The surface that this nanobody covers on the large ribosomal subunit protein uL30 from Chloroflexota has three parts: a helical face rich in small and nonpolar side chains, a neighboring β-strand with backbone groups free for hydrogen bonding, and a loop toward the C-terminus.

Target sequence: MPGSLRVTQTKSTISQIARNRATVRALGLHRIGHTVEVPDNPATRGMVRQVRFLVSVEEVPETNGRTAPKETGRSAPEEKA

Starting nanobody: QVQLVETGGGLVQPGGSLRLSCTASGFSLSNYLMNWVRQAPGKGLEWLSGIVGITDITYYADSVKGRFTISRDNAKNTLYLQMNSLQPDDTAVYFCAKMVAREGSDPISRWSLFWGQGTQVTVSS

Co-folded model of the target and the binder:
Amino acid sequence: MPGSLRVTQTKSTISQIARNRATVRALGLHRIGHTVEVPDNPATRGMVRQVRFLVSVEEVPETNGRTAPKETGRSAPEEKA
Amino acid sequence: QVQLVETGGGLVQPGGSLRLSCTASGFSLSNYLMNWVRQAPGKGLEWLSGIVGITDITYYADSVKGRFTISRDNAKNTLYLQMNSLQPDDTAVYFCAKMVAREGSDPISRWSLFWGQGTQVTVSS
Repeated sequence: MPGSLRVTQTKSTISQIARNRATVRALGLHRIGHTVEVPDNPATRGMVRQVRFLVSVEEVPETNGRTAPKETGRSAPEEKA
Repeated sequence: QVQLVETGGGLVQPGGSLRLSCTASGFSLSNYLMNWVRQAPGKGLEWLSGIVGITDITYYADSVKGRFTISRDNAKNTLYLQMNSLQPDDTAVYFCAKMVAREGSDPISRWSLFWGQGTQVTVSS
């Protein structure tokens, strides 16, 4: 399986039902043109499928060793390259 | 500060049931994709189920669909996993986890997981 999904918001959520707006927000998307990289699992694939008219999706392949998530048991400082 | 605490694990016989709880502190469950994941001895992390915001949209891995049910109580800021028809292969440490996608100035936000210490589930005769 690919290591992650790169999801870009391509349309506004203003006219969408609350369920779809919540899903876009839970993906971390806040504006048209914003791209997030999320783990590739059935939940994130289901979320993307639910809002497929609002986003574009790119699968990030298995060479994602450099994009591996930081796993902590408490708080997780995020870092950007 | 931010904390997730899993409880409800234990020893059960095959075919049995358990209900796991995960209480969140320092943030609201309703703002995130909340997940249950597990790690069996000597294995990697396996995603089981997720729930999105306050809309009750739920997702399941095929291996647990029909047997496990994710839910939450927003008033108690608590996530649940009802596990039925448990089998020995379900033996693992179970974690609830928040997916965090960092927002901000970068063109691509990267994700991370935040999880608790876990609760042991053992299915054995």

All structures here are predicted, and every outcome is computed from them rather than measured. Numbering is sequential along each chain and follows no antibody scheme.

At the outset, binder residues L33 of CDR1, W47 of the framework, and V52, T55, I57 and Y59 of CDR2 cover the helical face. CDR3 runs along target strand residues H34 to P39, while binder F114 and W115 meet the loop. Each mutant is made from the best design so far, called the template, and compared with it.

The first mutant combines V52K, M99I and R110M. In the template, V52 rests on target M47, M99 on target P39, and R110 forms a salt bridge with target E37. The calculation disfavors the combination and yields no reliable pose. Burying a lysine beside methionine is plausibly costly, although the three effects cannot be separated.

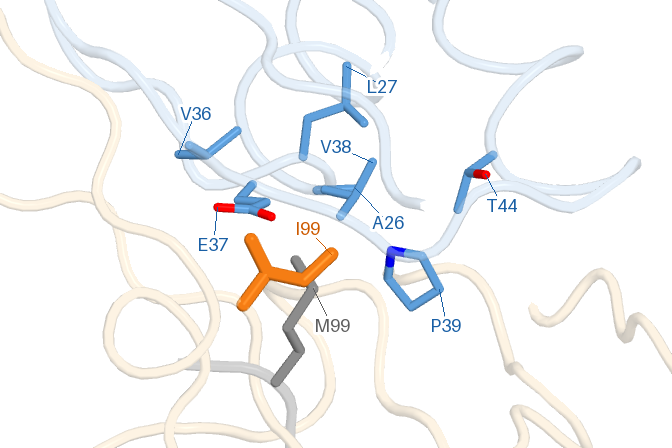
M99I near target V38 and P39, with the old side chain gray, the new one orange and target residues blue. Throughout, dashed lines are the polar contacts of just the one model drawn; a bond that most other predictions lack is treated as absent in the text.

S112N replaces a CDR3 serine that only grazes target K70. Predicted stability is essentially unchanged. The asparagine reaches target P39, but the binder shifts and loses contacts with target R6, T35 and H34, so gain and loss may cancel.

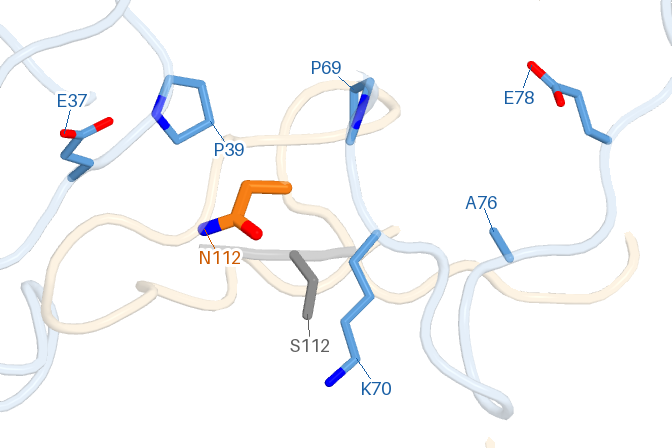
S112N beside target P39 and K70.

Y59T, I108W and R110S alter the tyrosine lying over target A43 and G46, the isoleucine against target R6 and T35, and the arginine paired with target E37. Together they are predicted to destabilize the complex. No dependable binding geometry emerges, perhaps because helix and strand contacts are disturbed at once.

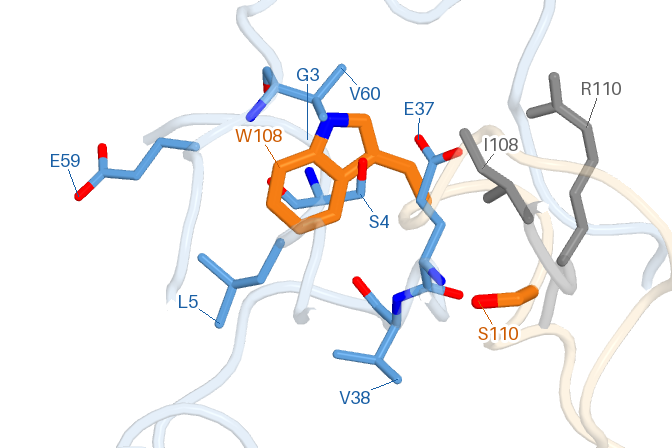
I108W and R110S, overlaid on the template pose, near target S4 and E37.

Y59S alone removes the ring that covers target A43 and G46. This mutant is disfavored by the calculation, which cannot place it with confidence. Alanine and glycine leave a shallow patch on the helix that a broad ring can cover and a serine probably cannot reach.

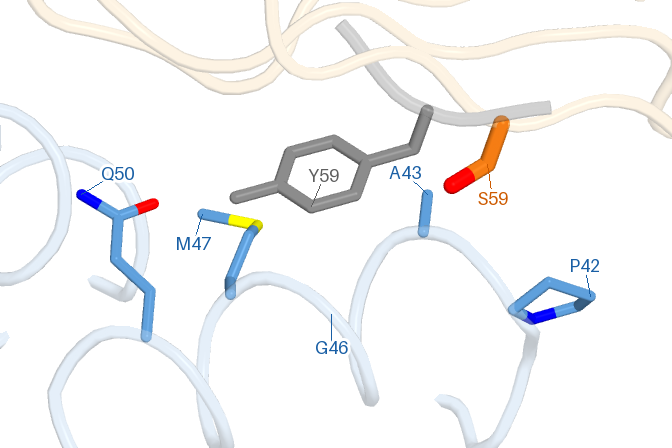
Y59S facing target A43 and G46.

L33P exchanges the CDR1 leucine that sits against target A43 and M47. Destabilization is predicted, and the pose becomes uncertain. Proline offers less nonpolar reach and lacks a backbone NH, so it may compromise both the contact and the local fold.

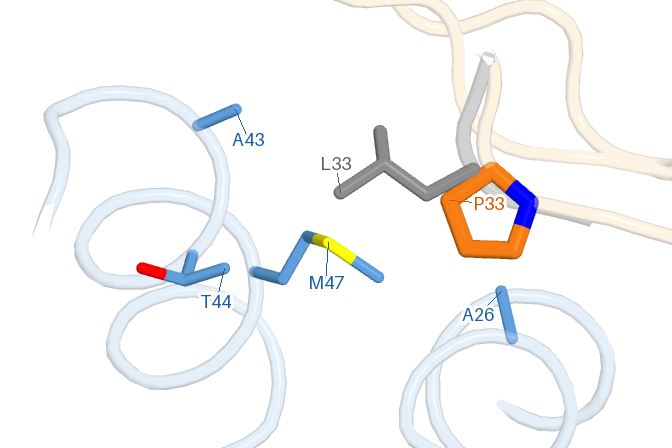
L33P, overlaid on the template pose, near target A43 and M47.

I57R, R102D and E103D come together. I57 leans on target R19, R102 has no consistent partner, and E103 hydrogen-bonds to target H30. The calculation is indifferent to the set. Neither R57 nor D102 holds a contact, and D103 merely brushes target H30, suggesting that the lost interactions contribute little in this pose.

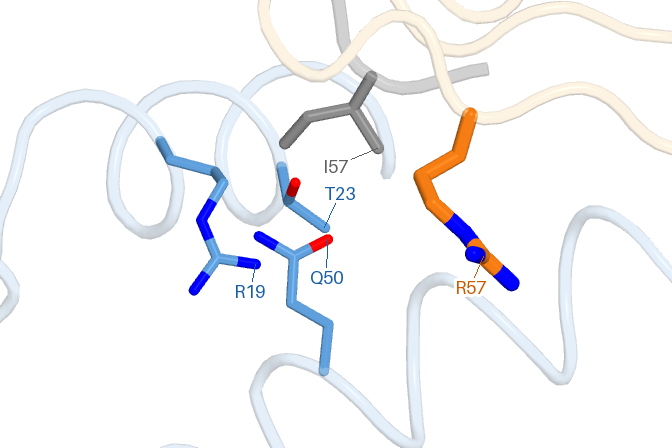
I57R near target R19 and Q50.

Y32V, R110Y and F114Y change, respectively, a residue marginally touching target A26, the salt-bridge partner of target E37, and a ring against target S75. The mutant is neither favored nor disfavored. V32 stays peripheral, Y110 lies against target E37 and P69, and Y114 against target R74 and S75. The salt bridge thus appears dispensable, at least when new packing accompanies its loss.

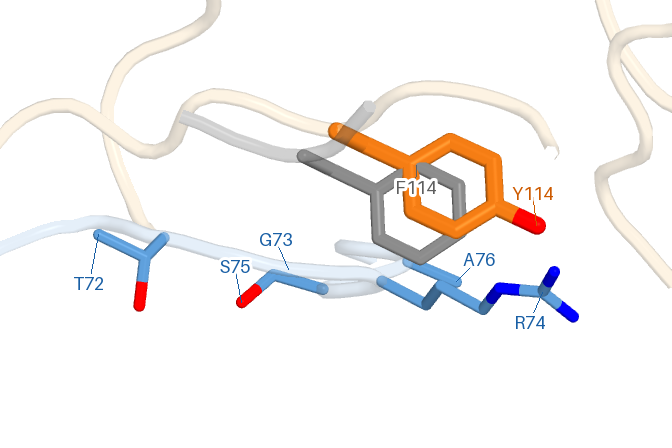
F114Y beside target R74 and S75.

G104I adds a branched side chain to CDR3 where glycine makes no lasting contact. The calculation favors this mutation, and the mutant becomes the template. In a shifted pose, I104 takes over from binder I108 the packing against target R6 and T35, and forms a backbone hydrogen bond with T35. Binder R102 gains a backbone bond to target E37, and binder E103 replaces S109 in bonding to target H34. Isoleucine prefers an extended backbone, so it probably helps this segment pair with the target strand while covering its side chains.

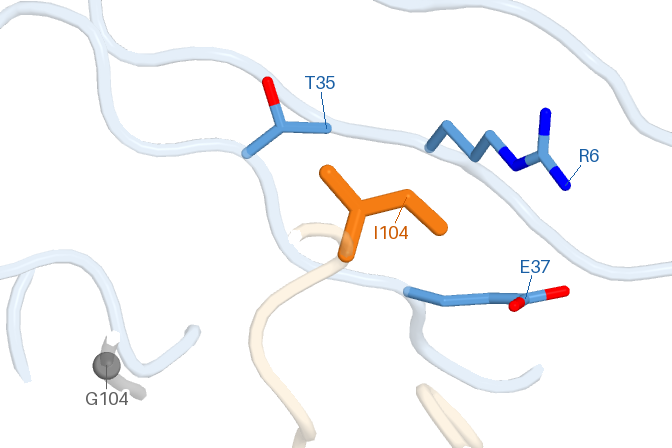
G104I with target R6, T35 and E37, the previous binder overlaid on the new pose.

T55Y and Y59W enlarge two CDR2 residues, the first touching target R19 and the second now spanning target P42, A43, G46 and M47. Little changes in predicted stability. Y55 adds target A18 and W59 keeps the tyrosine's partners, while binder W47 loses target A43. A different large aromatic seems to serve comparably at position 59.

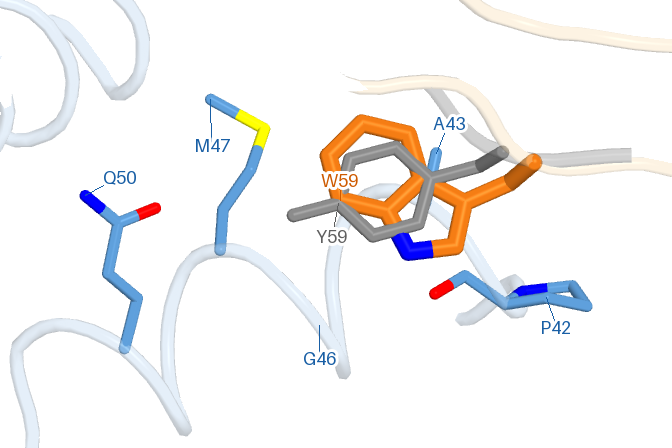
Y59W over target P42, A43, G46 and M47.

I57T puts a smaller, polar residue in place of the isoleucine next to target R19. The calculation shows no clear preference. Threonine makes no persistent contact, which again suggests that packing here matters little.

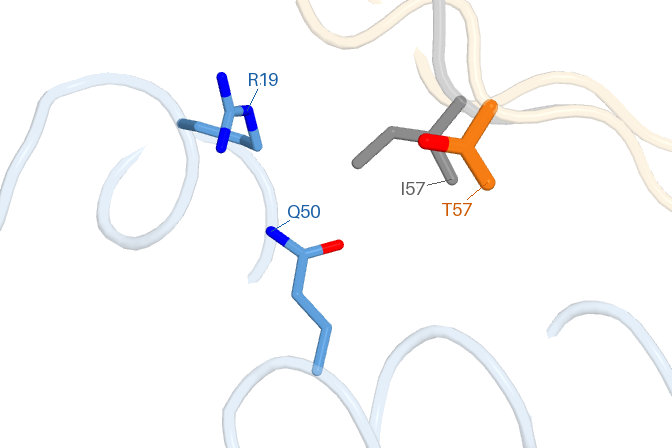
I57T near target R19 and Q50.

V52M and Y59V both concern the helical face, where V52 meets target M47 and Y59 covers target P42, A43, G46 and M47. The pair is predicted to destabilize the complex severely, leaving no trustworthy pose. Loss of the ring is a likely contributor, given Y59S, and the longer methionine may add crowding.

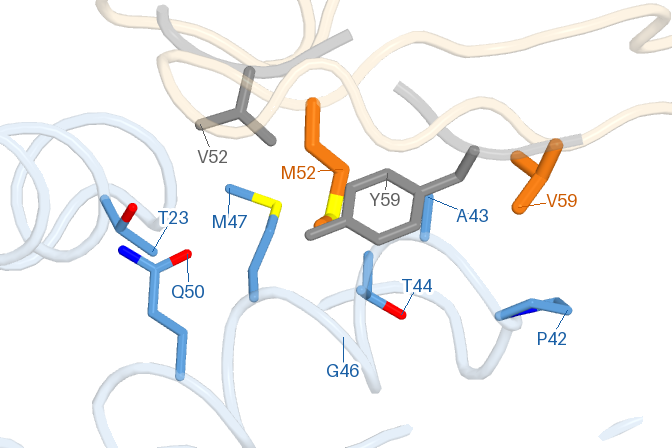
Y59V and V52M near target A43, G46 and M47.

M99L and R102E alter the CDR3 methionine on target V38 and P39 and the arginine whose backbone bonds to target E37. The calculation disfavors them. L99 retains both partners, but the pose moves and E102 only skims the strand, without the backbone bond. Repulsion from target E37 is a reasonable explanation, since the earlier R102D was tolerated before this position engaged the strand.

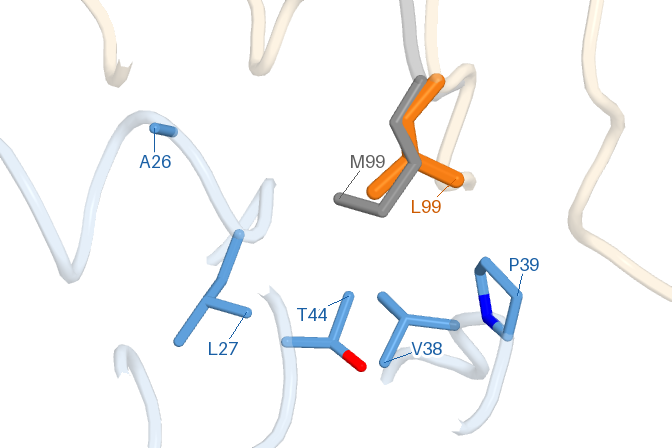
M99L beside target V38 and P39.

Y59L accompanies R110W, replacing the ring on the helical face and an arginine now only lightly touching target E37 and P69. This mutant is strongly disfavored, and its placement is unresolved. Leucine's hydrophobicity may be no substitute for a flat ring, though the bulky tryptophan could also interfere.

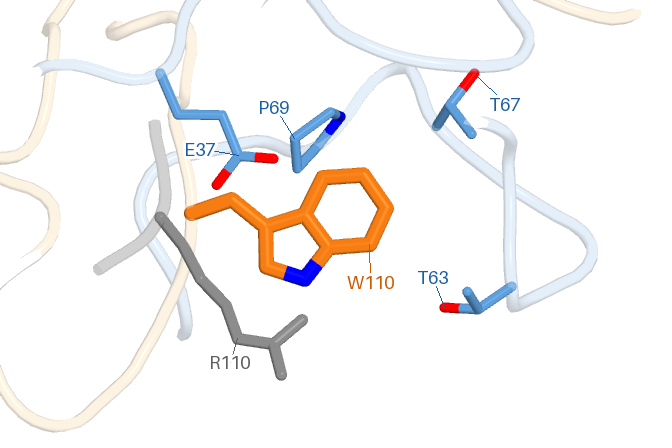
R110W near target E37 and P69.

L33I and R102K modify the leucine against target A43 and M47 and the arginine paired through its backbone with target E37. A large destabilization is predicted, with no credible pose. Both mutations preserve chemical class, so shape may matter: isoleucine branches closer to the backbone, and lysine lacks the planar guanidinium group. Either could be responsible.

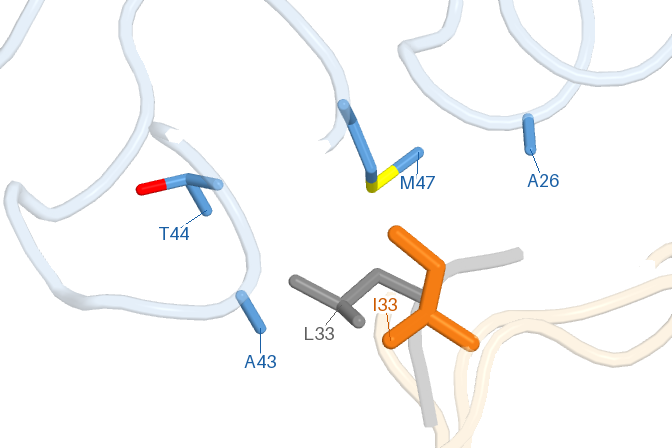
L33I facing target A43 and M47.

Y59L, S109K and R110G replace the tyrosine over the target helix and two CDR3 residues at the fringe of target E37. The calculation disfavors this mutant heavily and settles on no reliable arrangement. The result fits a need for an aromatic at position 59, although altered charge placement and flexibility in CDR3 may contribute.

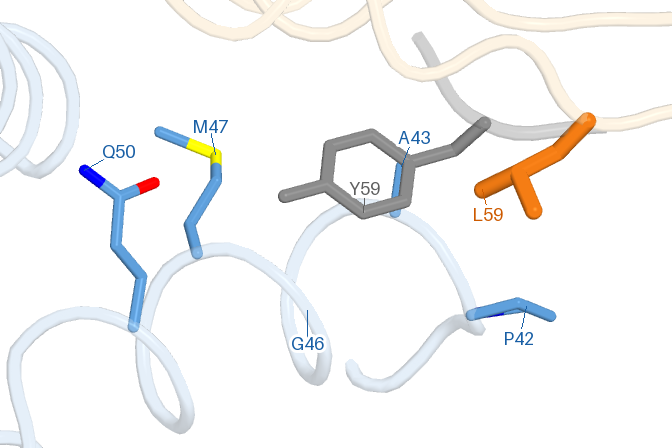
Y59L over target P42, A43, G46 and M47.

Y32Q changes a CDR1 tyrosine that scarcely reaches target A26. It is predicted to destabilize the complex. Glutamine keeps the same faint contact, while packing elsewhere rearranges around target A22, T72 and G73. These contacts do not explain the result.

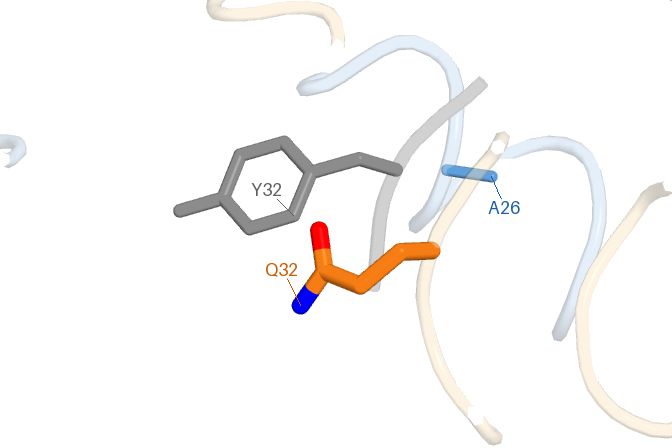
Y32Q beside target A26.

V52I and I57Q alter the CDR2 residues touching target M47 and R19, respectively. The pair is predicted to stabilize the complex and is carried into the template. I52 spans target T23 and M47, while Q57 keeps target R19 and hydrogen-bonds to target Q50. As the pose adjusts, binder R102 gains a salt bridge with target E37 but also approaches the like charge of target R6. The extra methyl group at position 52 may fill space between the helices, though its contribution is not isolated.

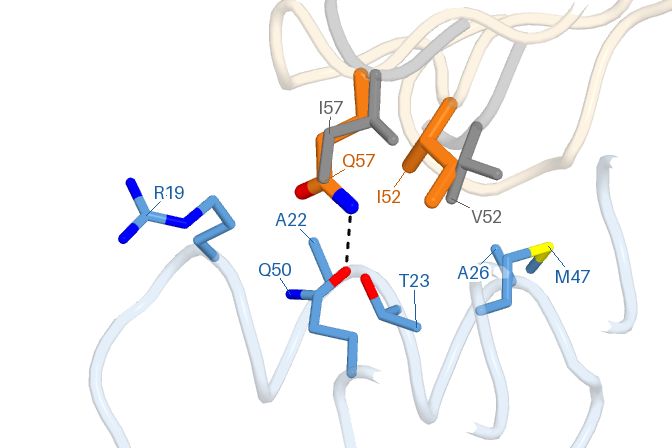
V52I and I57Q among target R19, T23, M47 and Q50.

I54G, Q57I and A101P change a residue grazing target A22, the glutamine contacting target R19 and Q50, and a CDR3 alanine on target V36. Favored by the calculation, this mutant becomes the template. P101 nestles against target L27, V36 and V38, G54 has no regular partner, and I57 retains only target R19. Binder Y59 loses target M47, and binder E103 loses its bond to target H34. Proline may outweigh these losses by filling a nonpolar recess and stiffening CDR3, but the credit belongs to the set.

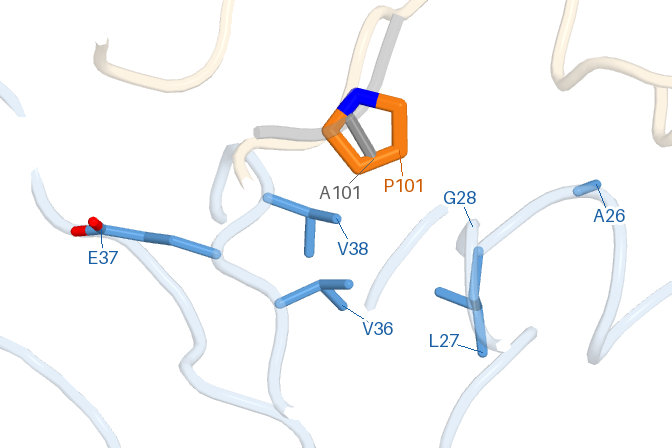
A101P against target L27, V36 and V38.

E103L removes the charge from a CDR3 residue loosely adjoining target H30, H34, T35 and V36. Predicted stability stays about level, and the template is retained. Leucine also only skirts the strand, so its nonpolar surface probably finds little to bury.

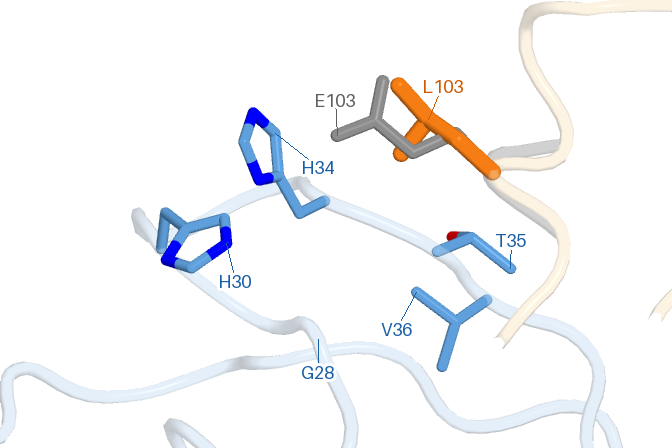
E103L near target H30, H34, T35 and V36.

The best design overall carries V52I, I54G, A101P and G104I, with position 57 back at isoleucine. The calculation favors it strongly over the starting nanobody and models its interface with confidence.

Final sequence: QVQLVETGGGLVQPGGSLRLSCTASGFSLSNYLMNWVRQAPGKGLEWLSGIIGGTDITYYADSVKGRFTISRDNAKNTLYLQMNSLQPDDTAVYFCAKMVPREISDPISRWSLFWGQGTQVTVSS

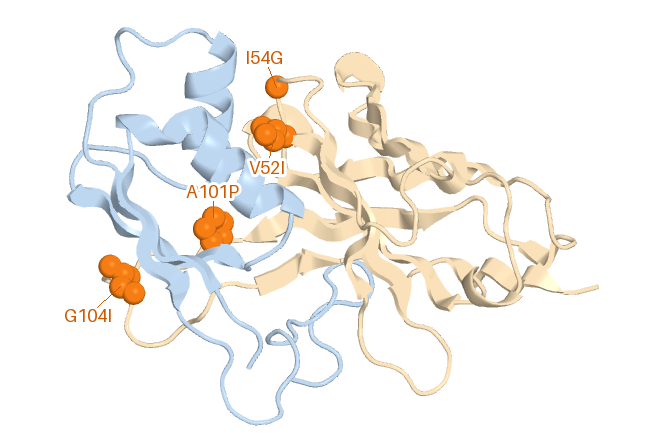
The final complex, with the target pale blue, the binder pale orange and side chains that differ from the start as orange spheres.

On the helical face of this target, the predictions favor closely fitted nonpolar side chains: a large aromatic at binder position 59 over target P42, A43 and G46, leucine at 33 against target A43 and M47, and a β-branched residue such as isoleucine at 52 between target T23 and M47. Along the strand, they favor a CDR3 that pairs its backbone with target T35 and E37. Isoleucine at binder position 104 has the clearest individual support, while proline at 101 and arginine at 102 are supported by combined mutations. Binder W47, M99 and W111 add packing around target V38 to A43.

Binder positions 55, 57 and 103 appear more permissive. The predictions argue against small or aliphatic residues at 59, proline at 33 and glutamine at 32. Less certainly, because these come only in combination, they also argue against isoleucine at 33, long or charged side chains at 52, and replacing the arginine at 102 once it lies beside target E37.